Client: The target is single-stranded DNA-binding protein: MTAIKQYVLTHDFSYEIVVDVDHDILTDDKLCELVRFWSEGEAYIEQHGPLQAFLKLFAARFFAASVEALSPKDAFNAGRIEGFPAVDGSSGLSVVDYDEFSFEADDIDVFEI

The starting minibinder is: SKERRAALEALLEELRAKYKVHRDKAKAERKALVASLKASGKFTAKQIKRKEEELRAQQKGESKRLFMAIMDVEKALN

Computed backbone of the complex, before any changes:
């Protein structure tokens, strides 16, 4: 209850994800562990701190998953997304809401070069 | 002072709540716009997407203003 905080993860204030983070589960040590999975993770922790580093990497991957899959939350919760925990609260991270982001075929222009 | 800190914490809570209200309202407005344009039958999917993106751009300024106000209060508390 007191350890859970809500964050907005925003791409230029246009597309956003809202998450609840349980800081009793996603401690600084745990956040560092998760970020260090990535080759630049240590430098990213030094630059942003563990929470910011994790949430920035998470948001980027979540948006990518939302383009790739019908249900990005299901993809994370099924363990199909390497390097990130479930997003149903069981690992301390819960996706509460998000803006859908997609690339539509009709937006693609084709021309010869 | 203790009184100043309490006032800043109350302001921070108010600003965070305002951000959430703005975000919810902005999302509802975009959803209503898209539904209205689809129901009219006058617009292609591409045109509807463009109009939704224009509304997002209009809503962006308030999001940024509230974010900056939140950051200012957080700095004053630390």
């Amino acid at each position: 209850m007191t350890a859970i905080k809500q964050y907005v993860l925003t791409h230029d204030f246009s597309y956003e994800i809202v998450v609840d983070v349980d800081h009793d589960i996603l401690t600084d040590d745990k956040l560092c562990e998760l970020v260090r999975f990535w080759s630049e993770g240590e430098a990213y922790i030094e630059q942003h701190g563990p929470l910011q580093a994790f949430l920035k990497l998470f948001a980027a991957r979540f948006f990518a998953a939302s383009v790739e899959a019908l249900s990005p939350k299901d993809a994370f919760n099924a363990g199909r997304i390497e390097g990130f925990p479930a997003v149903d609260g069981s690992s301390g991270l819960s996706v509460v809401d998000y803006d859908e982001f997609s690339f539509e075929a009709d937006d693609i222009d084709v021309f010869e070069i | 002072s203790k009184e100043r800190r309490a006032a800043l914490e109350a302001l921070l809570e108010e600003l965070r709540a305002k951000y959430k209200v703005h975000r919810d309202k902005a999302k509802a407005e975009r959803k209503a716009l898209v539904a209205s344009l689809k129901a009219s039958g006058k617009f292609t999917a591409k045109q509807i997407k463009r109009k939704e993106e224009e509304l997002r751009a209009q809503q962006k300024g308030e999001s940024k203003r509230l974010f900056m106000a939140i950051m200012d209060v957080e700095k004053a508390l630390n």

Consultant: All the structures and outcomes here are computed predictions about the binding interface, not measurements.

Client: How does a candidate with the binder swaps p.Tyr19Val and p.Arg56Val fare?

Consultant: The calculation strongly disfavors it, so the starting design remains the baseline. Tyr19, on helix 1, lies against target Val8 and hydrogen-bonds to Glu16. Arg56, on helix 2, meets the target's Ser14 backbone, Tyr15 and Asp99. Valine is short and nonpolar, probably unable to do either job, and no reliable binding arrangement emerges.

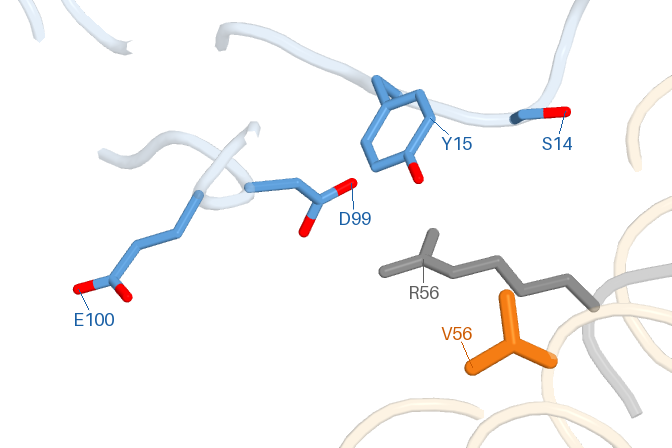
The p.Arg56Val swap, with the old side chain gray, the new one orange, and target Ser14, Tyr15 and Asp99 blue. The close-ups each come from a single predicted structure, whose polar contacts are dashed; the text follows the consensus of the predictions, so the two can differ.

Client: What about p.Lys49Arg with p.Lys64Ile, both on helix 2?

Consultant: This pair is favored and becomes the baseline. Arg49 keeps the salt bridge to target Asp107 and now rests against Glu104. Ile64 touches target Phe13 as lysine does, but a nonpolar side chain plausibly suits that ring better. Binder Glu53 also gains a hydrogen bond to target Tyr15. Neither swap can be credited alone.

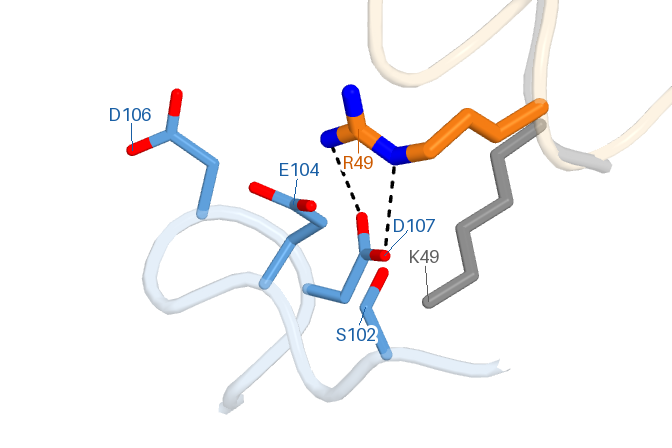
The p.Lys49Arg swap beside target Glu104, Asp106 and Asp107.

Client: And p.Lys60Glu, on the same helix?

Consultant: It is heavily disfavored. Lys60 lies against target Asp12 and Phe13 and forms a salt bridge with the aspartate. Glutamate reverses the charge, so repulsion is a reasonable guess, although the new complex is too uncertain to show it.

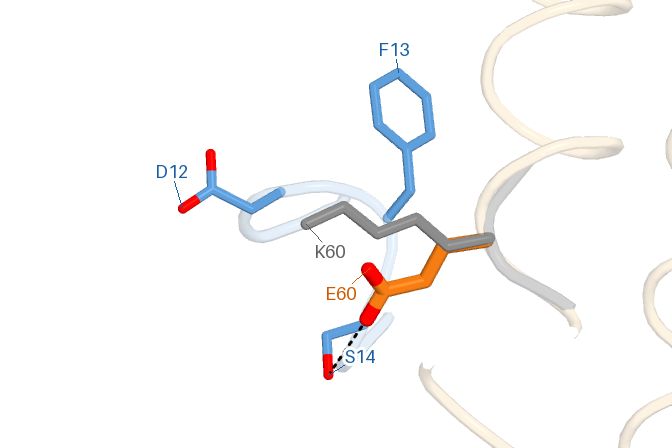
The p.Lys60Glu swap with target Asp12, Phe13 and Ser14.

Client: What happens with p.Tyr19Phe and p.Arg49Asn?

Consultant: The calculation disfavors them by a wide margin. Phenylalanine keeps the ring but lacks the hydroxyl for bonding to target Glu16, while the shorter, neutral asparagine cannot form a salt bridge with target Asp107. Either loss could matter, and the binder cannot be placed with confidence.

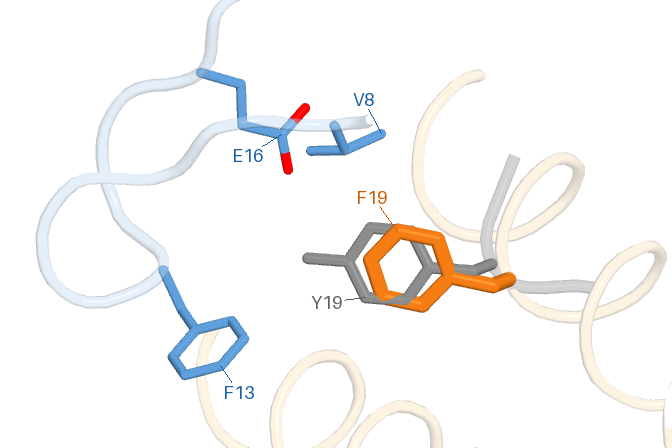
The p.Tyr19Phe swap near target Val8, Phe13 and Glu16.

Client: How about p.Lys46Ala with p.Arg49Met?

Consultant: That candidate is strongly disfavored. In the baseline, Lys46 on helix 2 bonds to the backbone of target Asp106 and pairs with Asp109, while Arg49 pairs with target Asp107. The swaps remove positive charge facing this acidic stretch, which may explain why no dependable complex is predicted.

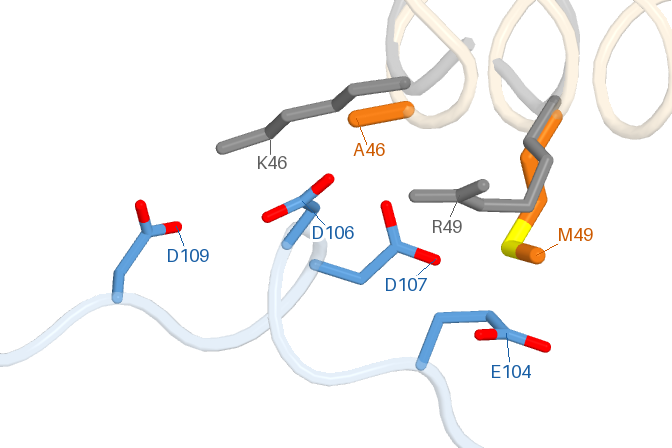
The p.Lys46Ala and p.Arg49Met swaps with target Glu104, Asp106, Asp107 and Asp109.

Client: What do p.Lys20Leu and p.Lys46Arg do?

Consultant: The calculation favors them, and both enter the baseline. Arg46 preserves lysine's bonds to target Asp106 and Asp109, but leans on Asp107 instead of Asp106. Leu20, on helix 1, only grazes target Gln6 and Val8, much as lysine grazes Gln6. Elsewhere, binder Arg23 gains a salt bridge to target Asp99, and binder Arg56 settles against target Ser14. Arginine's broad charged group may suit the acidic stretch, though its contribution is not isolated.

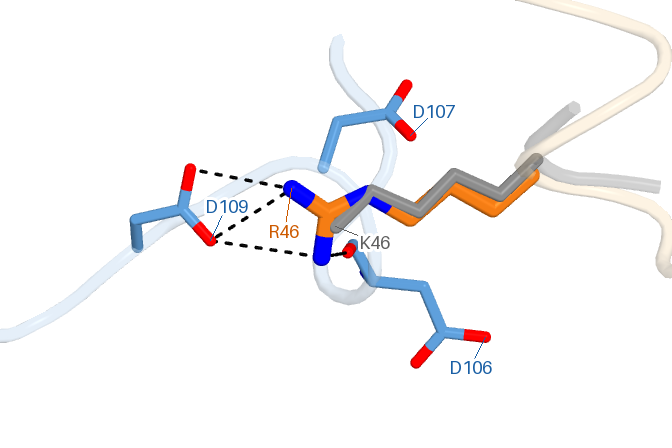
The p.Lys46Arg swap beside target Asp106, Asp107 and Asp109.

Client: And p.Arg49Lys together with p.Phe67Gln?

Consultant: They are sharply disfavored. Lysine retains the charge that Arg49 offers target Asp107, whereas glutamine replaces a helix 2 ring that rests on target Phe13 with a polar amide. Losing that aromatic contact may hurt, but without a trustworthy new structure or separate swaps, the cause stays open.

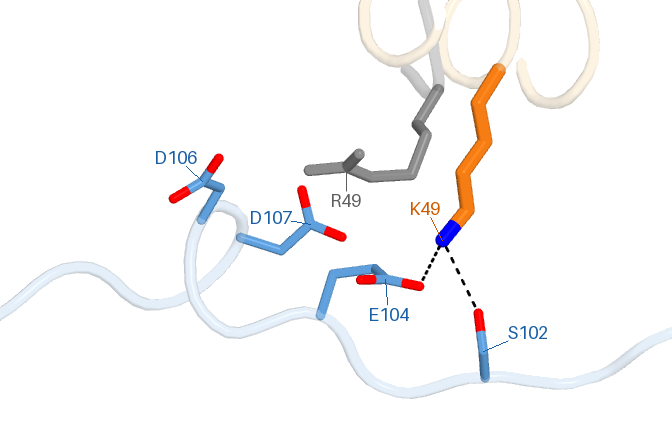
The p.Arg49Lys swap with target Glu104, Asp106 and Asp107.

Client: How does p.Arg23Ala with p.Lys60Arg come out?

Consultant: Strongly disfavored by the calculation. Arg23, on helix 1, touches target Val18 and forms salt bridges with Glu16, Asp97 and Asp99; alanine merely brushes Glu16. Arg60 keeps lysine's hydrogen bond to the backbone of target Asp12 and its contact with Phe13, but loses the Asp12 salt bridge. Dismantling the Arg23 network looks like the larger cost, though both swaps may contribute.

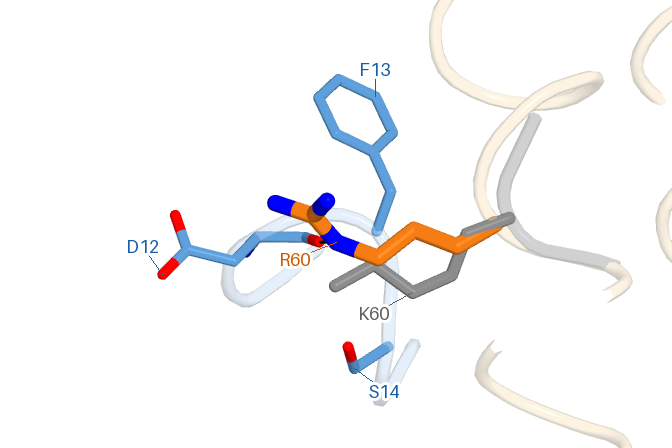
The p.Lys60Arg swap near target Asp12, Phe13 and Ser14.

Client: What about p.Phe67Met alone?

Consultant: It is disfavored by a large margin. Methionine still touches target Phe13, but binder Arg23 loses its bridge to target Asp99, and binder Arg56 its packing against target Ser14. Hydrophobic character alone seems insufficient here; a flat, rigid ring may seat the binder better than a flexible chain.

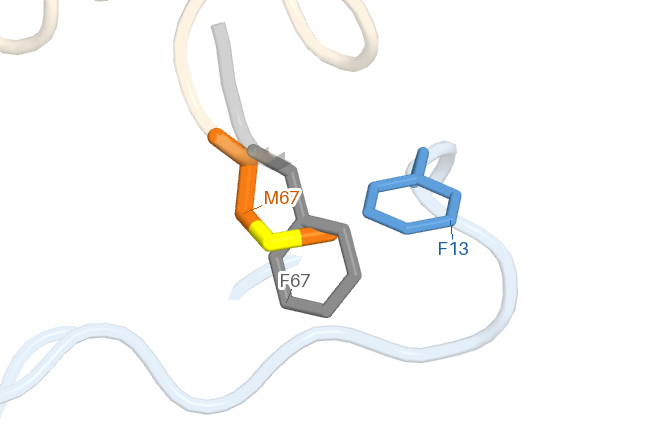
The p.Phe67Met swap beside target Phe13.

Client: And p.Phe67Gln alone?

Consultant: The calculation disfavors it, though less severely than methionine. Glutamine stays against target Phe13 and adds hydrogen bonds to Thr10 and the Phe13 backbone. On helix 1, however, Tyr19 stops packing against target Glu16, and Arg23 loses target Val18 and Asp99. The new bonds may partly compensate for the missing ring.

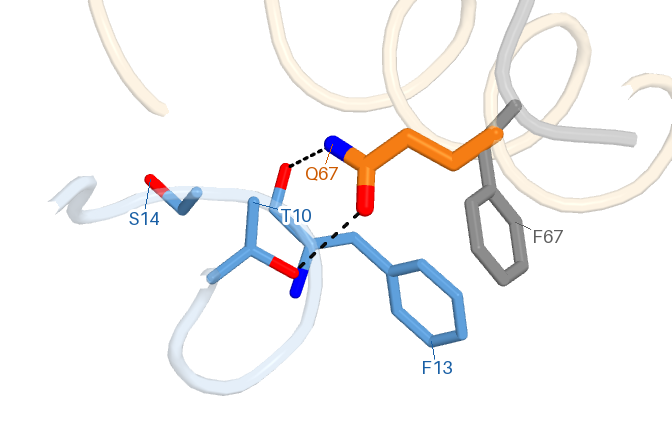
The p.Phe67Gln swap with target Thr10, Phe13 and Ser14.

Client: What does p.Ser63Lys, on helix 2, do?

Consultant: It is favored and joins the baseline. Serine simply rests against target Phe13. Lysine keeps that contact, hydrogen-bonds to the Phe13 backbone and reaches target Glu16 to form a salt bridge. Binder Arg56 also gains a hydrogen bond to target Tyr15. This single swap earns the credit, probably because lysine offers both a hydrocarbon stem for packing and a positive tip for the acid.

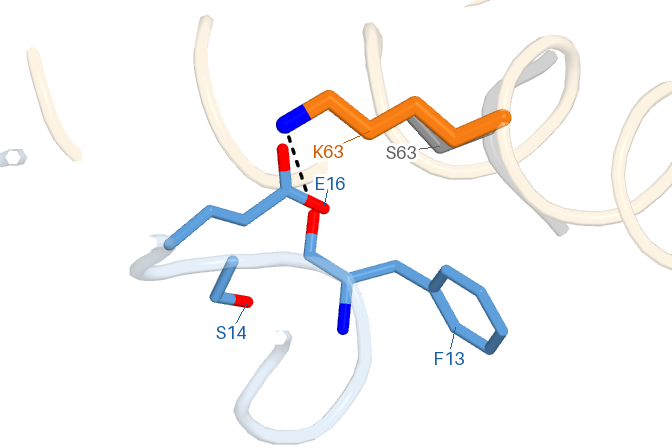
The p.Ser63Lys swap near target Phe13, Ser14 and Glu16.

Client: How do p.Lys27Arg and p.Arg46Tyr fare?

Consultant: The pair is disfavored. On helix 1, Arg27 keeps lysine's bridge to target Asp97 and adds one to Asp99, but binder Asp24 now sits near the like charge of target Asp97. Tyr46 lies against target Asp106 and Asp107 without arginine's backbone bond or its bridge to Asp109. Those costs appear to outweigh the gain.

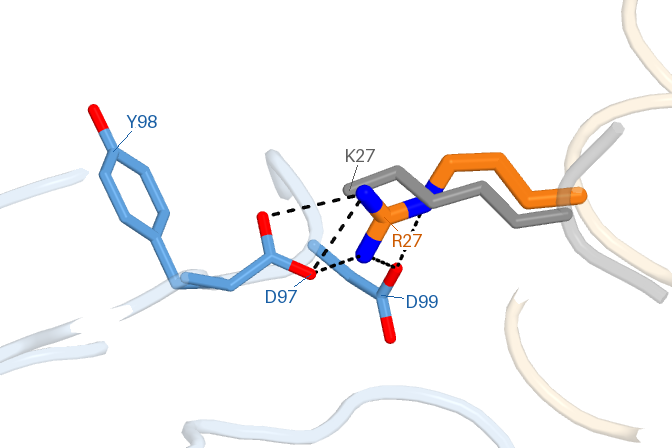
The p.Lys27Arg swap beside target Asp97, Tyr98 and Asp99.

Client: What if p.Arg46Tyr comes with p.Glu53Leu?

Consultant: Then the calculation disfavors the candidate heavily. Neither new side chain holds a consistent contact, so Arg46's bonds to the acidic stretch disappear, as does the bond from Glu53, on helix 2, to target Tyr15. The binder shifts position, its Arg30 losing target Asp99 and its Arg49 losing target Glu104 and Asp107. The replaced residues may together help keep it aligned.

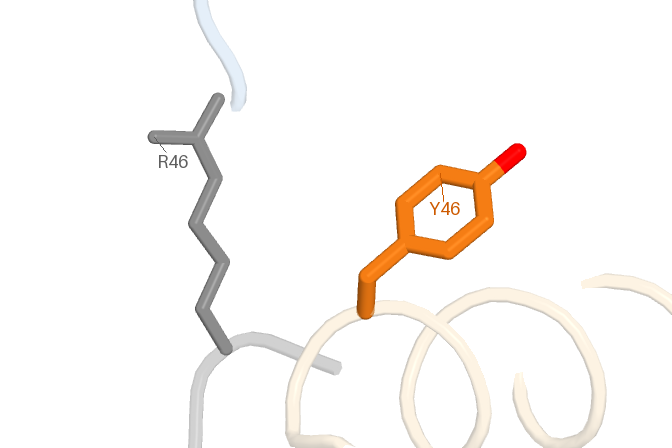
The p.Arg46Tyr swap, with the old binder overlaid on the new pose and no target residue near enough to draw.

Client: How does p.Lys60Glu do on the current baseline?

Consultant: It is disfavored, by less than on the earlier one. Here Lys60 bonds to the backbone of target Asp12, without a salt bridge. Glutamate trades that bond for one to target Ser14 and still touches Phe13. A negative charge near Asp12 plausibly remains unwelcome, even with a new bonding partner.

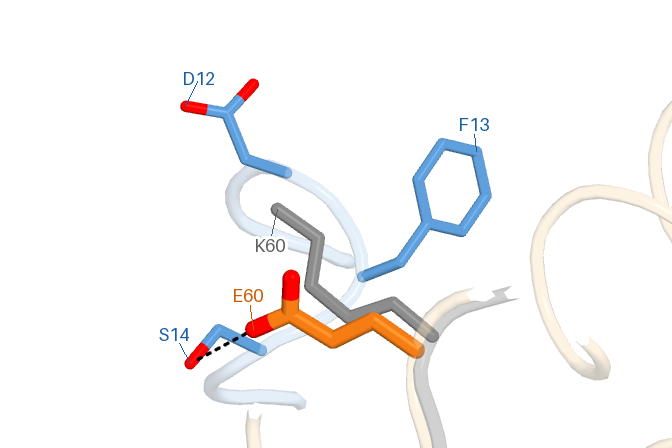
The p.Lys60Glu swap beside target Asp12, Phe13 and Ser14.

Client: And p.Leu20Glu with p.Arg23Ala?

Consultant: The calculation strongly disfavors this combination. Alanine again gives up the salt bridges to target Glu16, Asp97 and Asp99, while Glu20 only skims target Gln6 and adds negative charge near an acidic partner. Binder Lys63 also loses its bond to the backbone of target Phe13. Both candidates lacking Arg23 fare poorly, which suggests it matters, though neither isolates it.

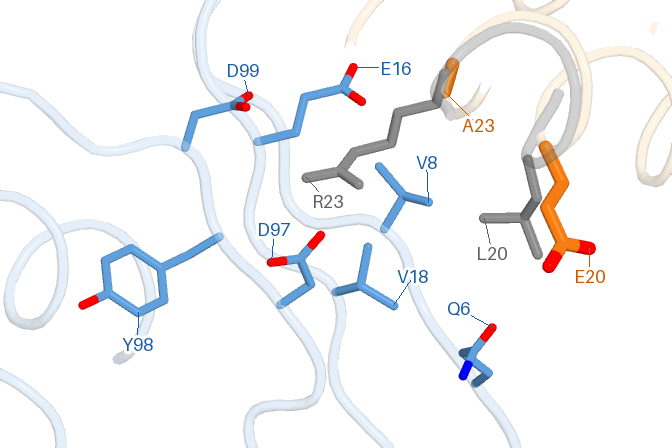
The p.Arg23Ala and p.Leu20Glu swaps with target Gln6, Val8, Glu16, Val18, Asp97 and Asp99.

Client: What about p.Tyr19Leu?

Consultant: It is greatly disfavored. Tyrosine lies against target Val8, Phe13 and Glu16 and hydrogen-bonds to Glu16, whereas leucine finds no lasting contact. Nearby, binder Arg23 loses target Val18 and Asp99. The position seems to need tyrosine's reach and hydroxyl, which also fits the candidates carrying valine or phenylalanine there.

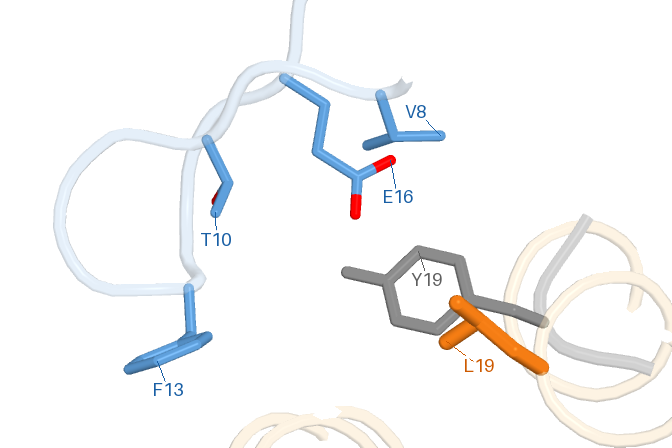
The p.Tyr19Leu swap near target Val8, Thr10, Phe13 and Glu16.

Client: And p.Phe67Val?

Consultant: The calculation disfavors it sharply. Valine still touches target Phe13, yet binder Tyr19 and Arg23 stop packing against target Glu16, and Arg23 also leaves target Val18. The local contact does not explain the drop; as with methionine and glutamine, removing the ring seems to disturb helix 1.

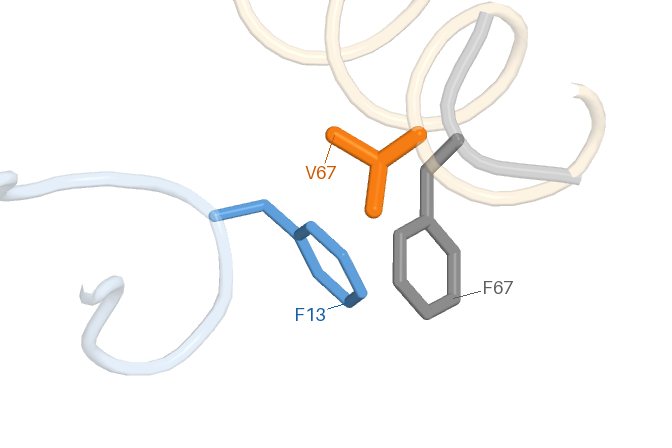
The p.Phe67Val swap beside target Phe13.

Client: Which design comes out best overall?

Consultant: The baseline carrying p.Lys20Leu, p.Lys46Arg, p.Lys49Arg, p.Ser63Lys and p.Lys64Ile. It is strongly favored over the start, and its interface is predicted with confidence.

Its sequence is: SKERRAALEALLEELRAKYLVHRDKAKAERKALVASLKASGKFTARQIRRKEEELRAQQKGEKIRLFMAIMDVEKALN

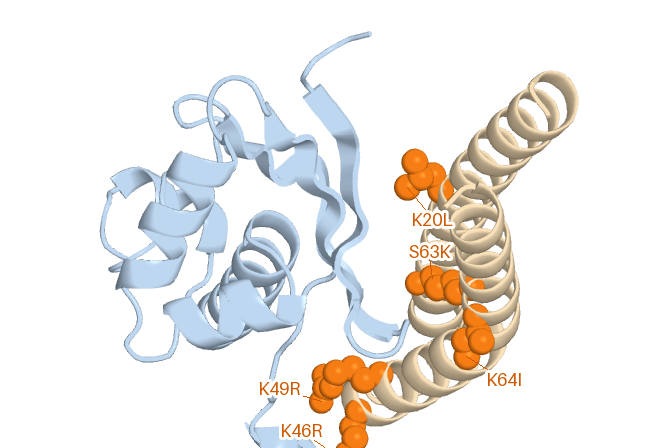
The whole final complex, with the target pale blue, the binder pale orange and side chains that differ from the start as orange spheres.

Client: So what does this target want from a binder?

Consultant: The predictions favor positive side chains along its acidic surface and close packing around its Phe13. On binder helix 1, that means Arg23 reaching target Glu16, Asp97 and Asp99, supported by binder Lys27 and Arg30, with Tyr19 supplying a ring and a hydroxyl. On helix 2, Arg46 and Arg49 face the target's acidic stretch from Glu104 to Asp109, while binder Glu53 and Arg56 hydrogen-bond to target Tyr15.

Around target Phe13, the favored binder has aromatic Phe67, nonpolar Ile64, and lysines at 60 and 63 that combine packing with backbone hydrogen bonds, Lys63 also pairing with target Glu16.

The predictions argue against replacing binder Tyr19 or Phe67, making position 60 acidic, and, on the evidence of paired swaps, removing the positive charge at 23, 46 or 49. A swap that gains a local bond can still be disfavored when contacts elsewhere are lost.